The target was molybdenum cofactor guanylyltransferase from Dysosmobacter, possibly a single domain of it.

Target sequence: MLSPDSCAAVVLAGGQSRRMGRCKALLPLEDGTMLAHIARELAVFPERWLSANDPALGNGFPGKTIPDIYPSSGPLAGLHAVFQQIQKDWLFCVTCDMPRFTQEVASAMLAAFPPEADAMICVDGSGQVHPLCGIYARTALPILEQHLQSGDLRVMALLSELCAIPFETAGRFPDTLFLNINTPQAYNALLEKGGRDD

Starting antibody Fv (heavy chain H: and light chain L:, each numbered sequentially; target residues carry no prefix): VH: EVQLQQSGPELEKPGASVKISCMASGYTFTDYAMNWVKQSNGKSLEWIGNIDTGDGDTRYNQKFKDKATLTVDKSSSTAYMQLKSLTSEDSAVYYCARERRLRGRPDAMDYWGQGTSVTVSS VL: DIVMTQSPATLSVTPGDRVSLSCRASQSVGYFLHWYQQKSHESPRLLIKYNLNLGIPSRFSGSGSGSDFTLSINSVEPEDVGVYYCQNVKGSVLTFGSGTKLEIK

Predicted starting complex, target first:
């Protein structure tokens, strides 16, 4: 339904995890950093953005880096900032801590996106919603701005006011797709498995 | 808090008319369309129609086009449904339900009034 | 009009059971389908829109697209007693299914 040329992509790199003791986006994998891996998996998108308040994270990123306009306002602020800069009406987002994310997920979501939806959000085989792995339409922006202005920063609260539909990954993609690296233990477990999808 | 307060029960004769009110509070009235839904004998729900609370534009289920008239009064945040030429088939509980206006398209009915019972005696 | 067919009409279960309520549309509605719950002597209440569970109890989930939809309850609780309606919002007439009554044995 959507072409990659009609949709921009953003990697959300806000909020360094204190539990990791380092910036997650720069954690090494076999062929570069975690951020570099995600950026390669987004190569289907000609227009790629990095949402980060530290501009040094943008060194080597194949796209532009943008800080939040609304300070200390979580991932909604990242989506907002990118929408202020782009002319495209659709924005694919993913977090920088998903080492198992693949371009095939993004391509499948673009193909499935109905033009009347405000968002399409990944749902895994357990029924868990992953709001930071999804496509957002510009039509969501006015309501997103209301949430930023009111301080209700919960992404699920935003989605409750949108035409937000699920993209069900079960039966097509493994649930390890949504593996997040939030602790040194999780990172070390990833390295022991070789970092590859089977 | 969102509330939709409907007018009380109605008992009418065949051939009469009745006007049911639905007063909204706790939100911006003109941001939402108002729907009307009929429930007969505790059975399935039937959509009667809706009205845009900003400009008064209406859509009707064809089944109810000659039965129901939907209006709004923005100054009192109140929606109305008038039922005319009542018969025993019009005996039911009638609900108002608001609907978010997003991209001009129908969405979910996220809050409902308490219902108004209409009884048409034979 | 798009006809919404729900089955079964009544479902008698034991608390803790996993249950599935079916809703079938006579024409494709894509994802434009909602679920409502109506408890005895109450108004209908929006339960799930567009199959997305956004904060209702996690035991409820919606699935399906096109013409075949399912509401699942993975561990029924006594408070879930009521009638469940699906609603099409794709067609020009916003039609409801006939409902599935969920009751405890």

All structures were computed and all outcomes came from a predicted interface score, so nothing here was measured.

Design 1, H:R105->K, was favored by the calculation. The arginine in CDR-H3 had only grazed E116 and C163, whereas the lysine formed a salt bridge with D118, lay against that residue and hydrogen-bonded to the backbone of E116. The shorter side chain probably placed its positive charge better against this acidic loop. H:R103 lost its packing against T139, but the design still became the new parent.

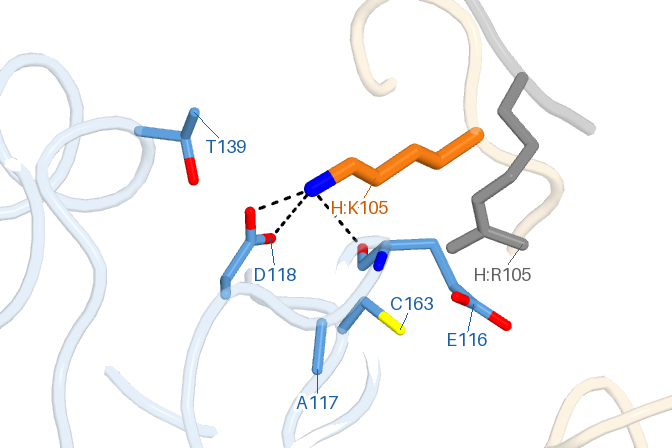
H:R105->K near E116, A117, D118, T139 and C163, with the old side chain in gray, the new one in orange and target residues in blue. Here and below, any dashes link polar atoms that lie close in one sampled model; the text counts only contacts that most of the models share.

Design 2, H:L102->Y/L:Y50->I, was inferior to the parent by the score. In CDR-H3, a leucine that had lightly brushed I143 and E161 to C163 gave way to a tyrosine that rested against D118 and I143 and hydrogen-bonded to D118 and the T139 backbone. In CDR-L2, isoleucine kept the contact of L:Y50 with I165 but did not reach C163. L:F32 picked up C163, while L:L54 lost L159. The loss of the ring at L:50 may have outweighed the new hydrogen bonds, although the two replacements were not separated.

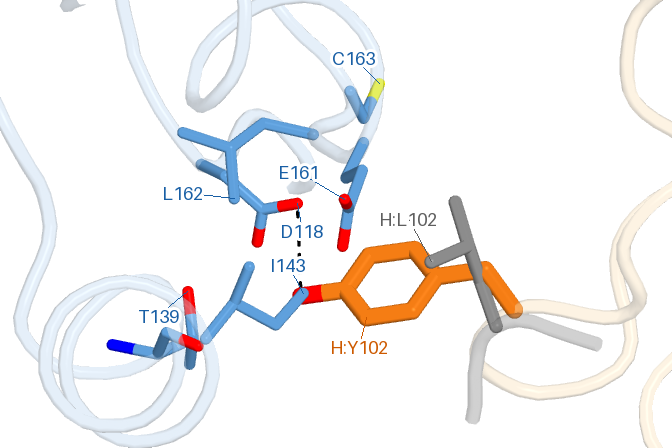
H:L102->Y with D118, T139, I143, E161, L162 and C163.

The calculation strongly disfavored design 3, L:K49->W. This framework lysine, just before CDR-L2, had donated a hydrogen bond to the backbone of S160. With tryptophan, no reliable binding mode was predicted. A slim, flexible side chain ending in an amine suits a backbone carbonyl, and a rigid indole probably could neither fit the space nor make the same bond.

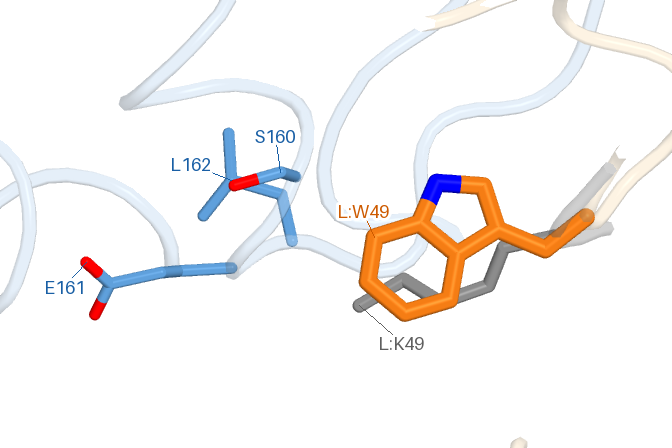
L:K49->W beside S160, E161 and L162.

Design 4, H:R100->S/H:K105->I/L:Y31->W, scored far below the parent and could not be placed on the target with confidence. It removed the salt bridges from H:R100 to E161 and from H:K105 to D118, together with the lysine's backbone hydrogen bond. It also enlarged the CDR-L1 ring that had rested on P114 and I165. Stripping CDR-H3 of these charge pairs was a plausible cause, but no single replacement could be blamed.

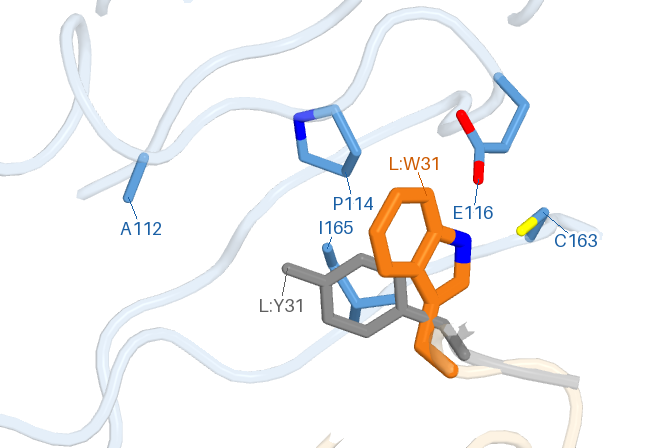
L:Y31->W laid onto the parent's pose, near A112, P114, E116, C163 and I165.

Design 5, L:Y31->F/L:N51->G, was superior by the score. The phenylalanine retained the tyrosine's contacts with P114 and I165 and extended them to E116, A117 and C163. Without a hydroxyl, the ring may have settled more fully into this largely nonpolar patch. In CDR-L2, the asparagine had lain against P166, which glycine hardly reached. The contacts pointed to L:F31 as the source of the gain, without isolating it, and both replacements were carried forward.

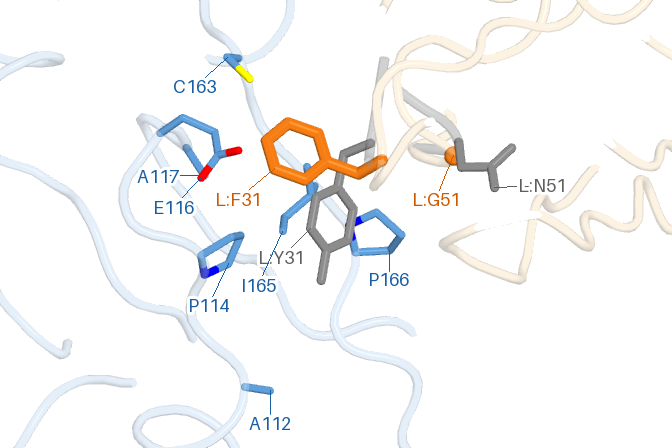
L:Y31->F/L:N51->G with A112, P114, E116, A117, C163, I165 and P166.

Design 6, H:T53->S, left the score essentially unchanged. Neither residue at this CDR-H2 position made lasting contact with the target, consistent with a methyl group that mattered little. The parent was retained.

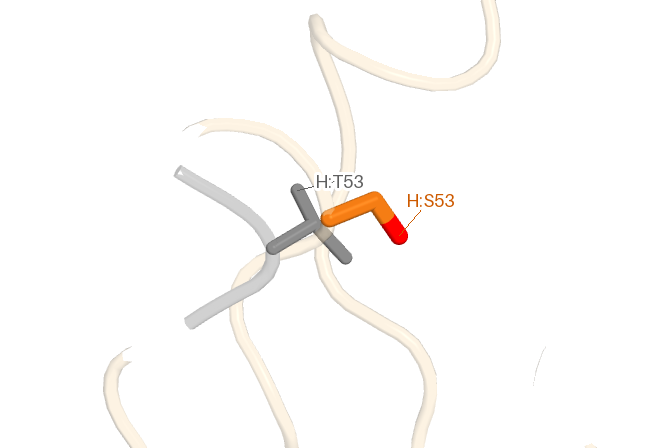
H:T53->S, with no target residue close enough to be drawn.

Design 7, L:Y50->W, was disfavored by the calculation. Tryptophan covered C163 and I165 as tyrosine had, but the neighboring L:K49 lost a hydrogen bond to the backbone of L162. The larger ring apparently added no packing partner and may have displaced the lysine. Together with design 2, this suggested that tyrosine was about the size this site accommodated best.

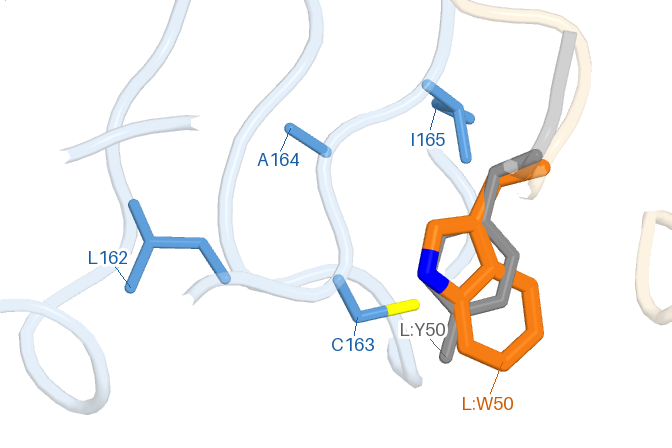
L:Y50->W beside L162, C163, A164 and I165.

For design 8, L:F32->I, the score fell sharply, and the model found no dependable pose. The CDR-L1 phenylalanine had lain against E116. A flat ring can cover the aliphatic part of a glutamate in a way that a short, branched side chain may not. That contact alone hardly explained so large a loss, and the ring may also have supported the surrounding loops.

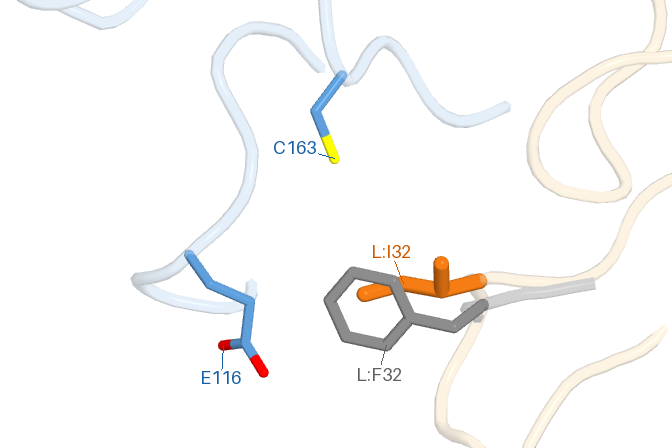
L:F32->I laid onto the parent's pose, near E116 and C163.

The calculation favored design 9, H:T53->S/L:G30->K/L:V93->T. In CDR-L1, the glycine had made no persistent contact, and the lysine replacing it formed a salt bridge with E116. H:53 and the CDR-L3 position L:93 stayed clear of the target before and after. Since H:T53->S had been neutral alone, the added charge pair was the likeliest explanation, though a contribution from L:T93 was not excluded. All three replacements entered the parent.

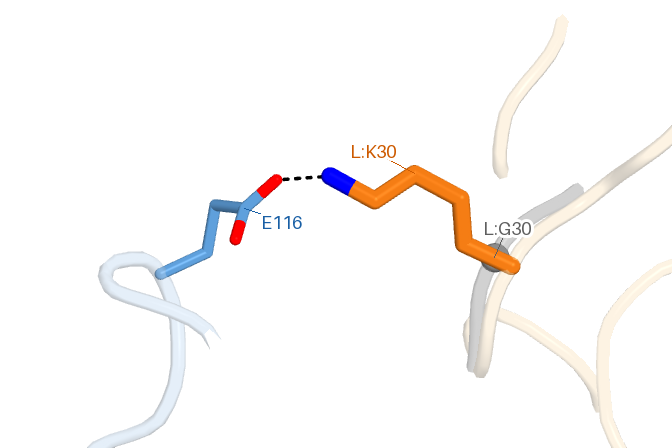
L:G30->K with E116.

Design 10, L:F32->L/L:L54->H, proved inferior by the score. Leucine at L:32 failed to maintain the contact with E116, and the adjacent L:F31 lost A117. In CDR-L2, histidine lay against L159 and S160 just as leucine had, although it offered L159 a more polar partner. The result agreed with a need for the ring at L:32, as inferred from design 8, but the histidine may have shared in the loss.

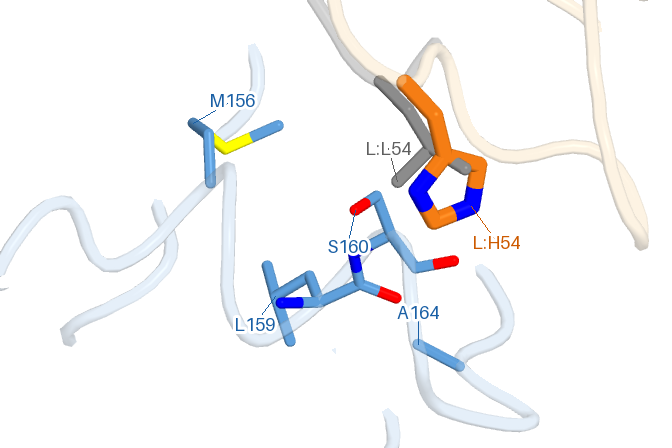
L:L54->H near M156, L159, S160 and A164.

Design 11, L:G51->I, was heavily disfavored. Isoleucine made real contact with P166, which glycine had only skimmed, and H:R100 gained a hydrogen bond to Q146, so the contacts did not account for the decline. One possibility was that CDR-L2 needed a backbone conformation open to glycine and to the original asparagine but strained for a β-branched residue.

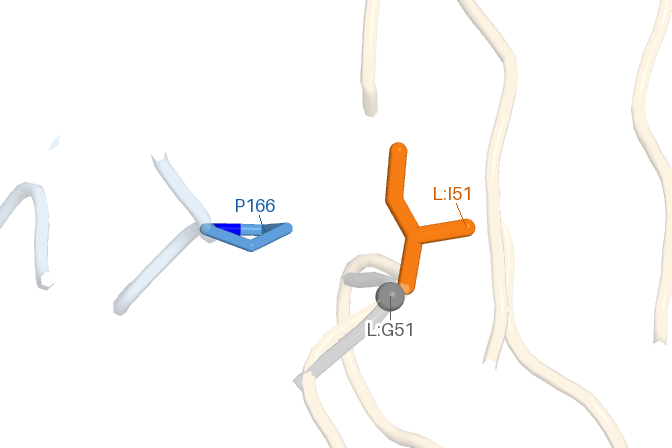
L:G51->I beside P166.

With design 12, L:V89->T, the calculation showed no clear preference. Neither valine nor the similarly shaped threonine at this CDR-L3 position engaged the target. H:R103 regained its packing against T139 without evident benefit, and the replacement was not kept.

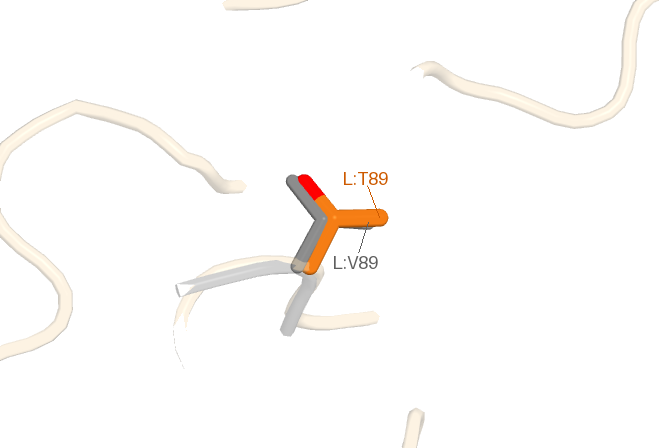
L:V89->T, with no target residue within drawing range.

Design 13, L:K90->R/L:S92->E, scored level with the parent and was not adopted. L:K90 had formed a salt bridge with E116 in the starting design, but no longer did so in the parent, and arginine did not restore it. L:92, also in CDR-L3, had no stable target partner as either serine or glutamate.

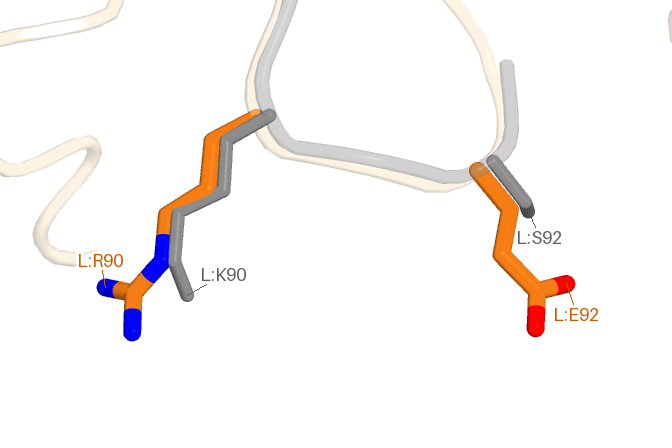
L:K90->R/L:S92->E, with no target residue near enough to be shown.

Design 14, L:V89->T/L:S92->E, was neither favored nor disfavored, so the parent stood. Both positions again remained off the interface. CDR-L3 thus appeared to tolerate added polarity and a negative charge at these sites.

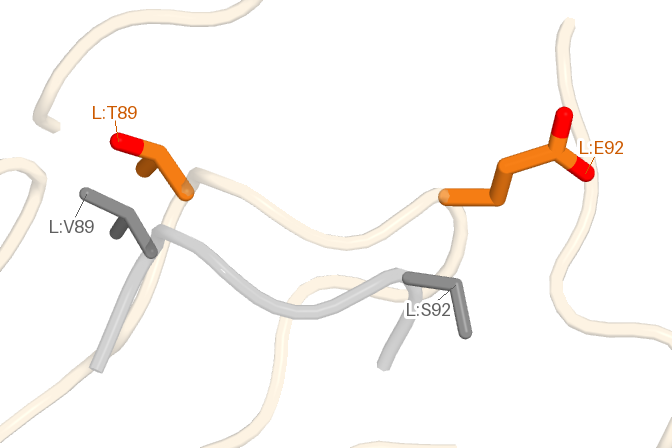
L:V89->T/L:S92->E, with no target residue close enough to appear.

Design 15, H:A33->L/H:R101->K, made little difference to the score and was not carried forward. Neither the enlarged side chain in CDR-H1 nor the exchanged cation in CDR-H3 held a contact with the target, and the original residues had held none either. H:K105 gained packing against E116, to no apparent effect.

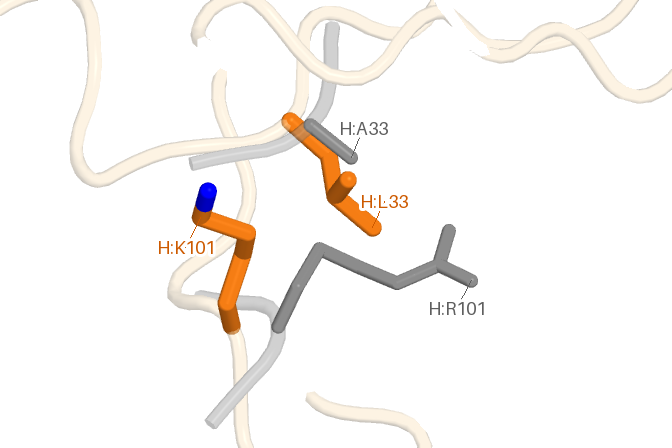
H:A33->L/H:R101->K, with no target residue in drawing range.

The best design overall was design 9, which combined H:T53->S/H:R105->K/L:G30->K/L:Y31->F/L:N51->G/L:V93->T. It was far superior to the starting design by the score, although its interface was predicted with only moderate confidence.

Final sequence: VH: EVQLQQSGPELEKPGASVKISCMASGYTFTDYAMNWVKQSNGKSLEWIGNIDSGDGDTRYNQKFKDKATLTVDKSSSTAYMQLKSLTSEDSAVYYCARERRLRGKPDAMDYWGQGTSVTVSS VL: DIVMTQSPATLSVTPGDRVSLSCRASQSVKFFLHWYQQKSHESPRLLIKYGLNLGIPSRFSGSGSGSDFTLSINSVEPEDVGVYYCQNVKGSTLTFGSGTKLEIK

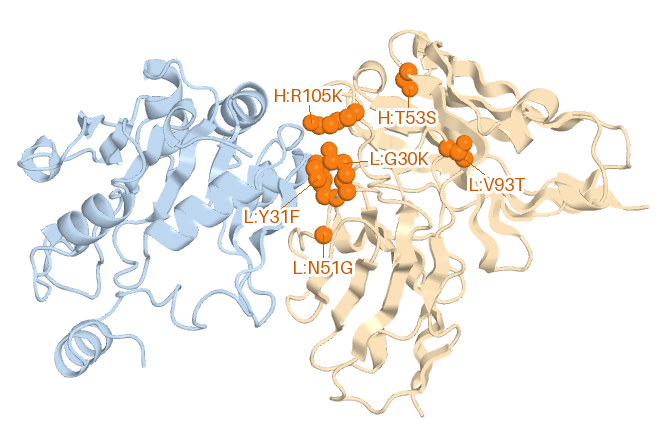
The final complex, with the target in pale blue, the binder in pale orange and side chains that differ from the start as orange spheres.

Overall, the predictions favored a binder that paired positive charges with the target's acidic residues and covered the nonpolar surface between them. In the final model, L:K30 paired with E116 and H:R100 with E161. H:K105 kept its hydrogen bond to the E116 backbone, though its salt bridge with D118 did not persist. The framework lysine L:K49 bonded to the backbones of S160 and L162, and the backbone of L:G64 bonded to E168.

The favored packing came from single aromatic rings: L:F31 across P114, E116, A117, C163 and I165, L:F32 against E116, and L:Y50 over C163 and I165. Leucines completed the interface, with H:L102 on I143, L:L52 on V129, A164 and P166, and L:L54 on L159 and S160, although none was varied alone. The calculation argued against tryptophan at L:49 or L:50, an aliphatic residue at L:32 and isoleucine in place of glycine at L:51. With less certainty, it also argued against removing the CDR-H3 charges at H:100 and H:105. Replacements confined to positions away from the target left the prediction about where it was.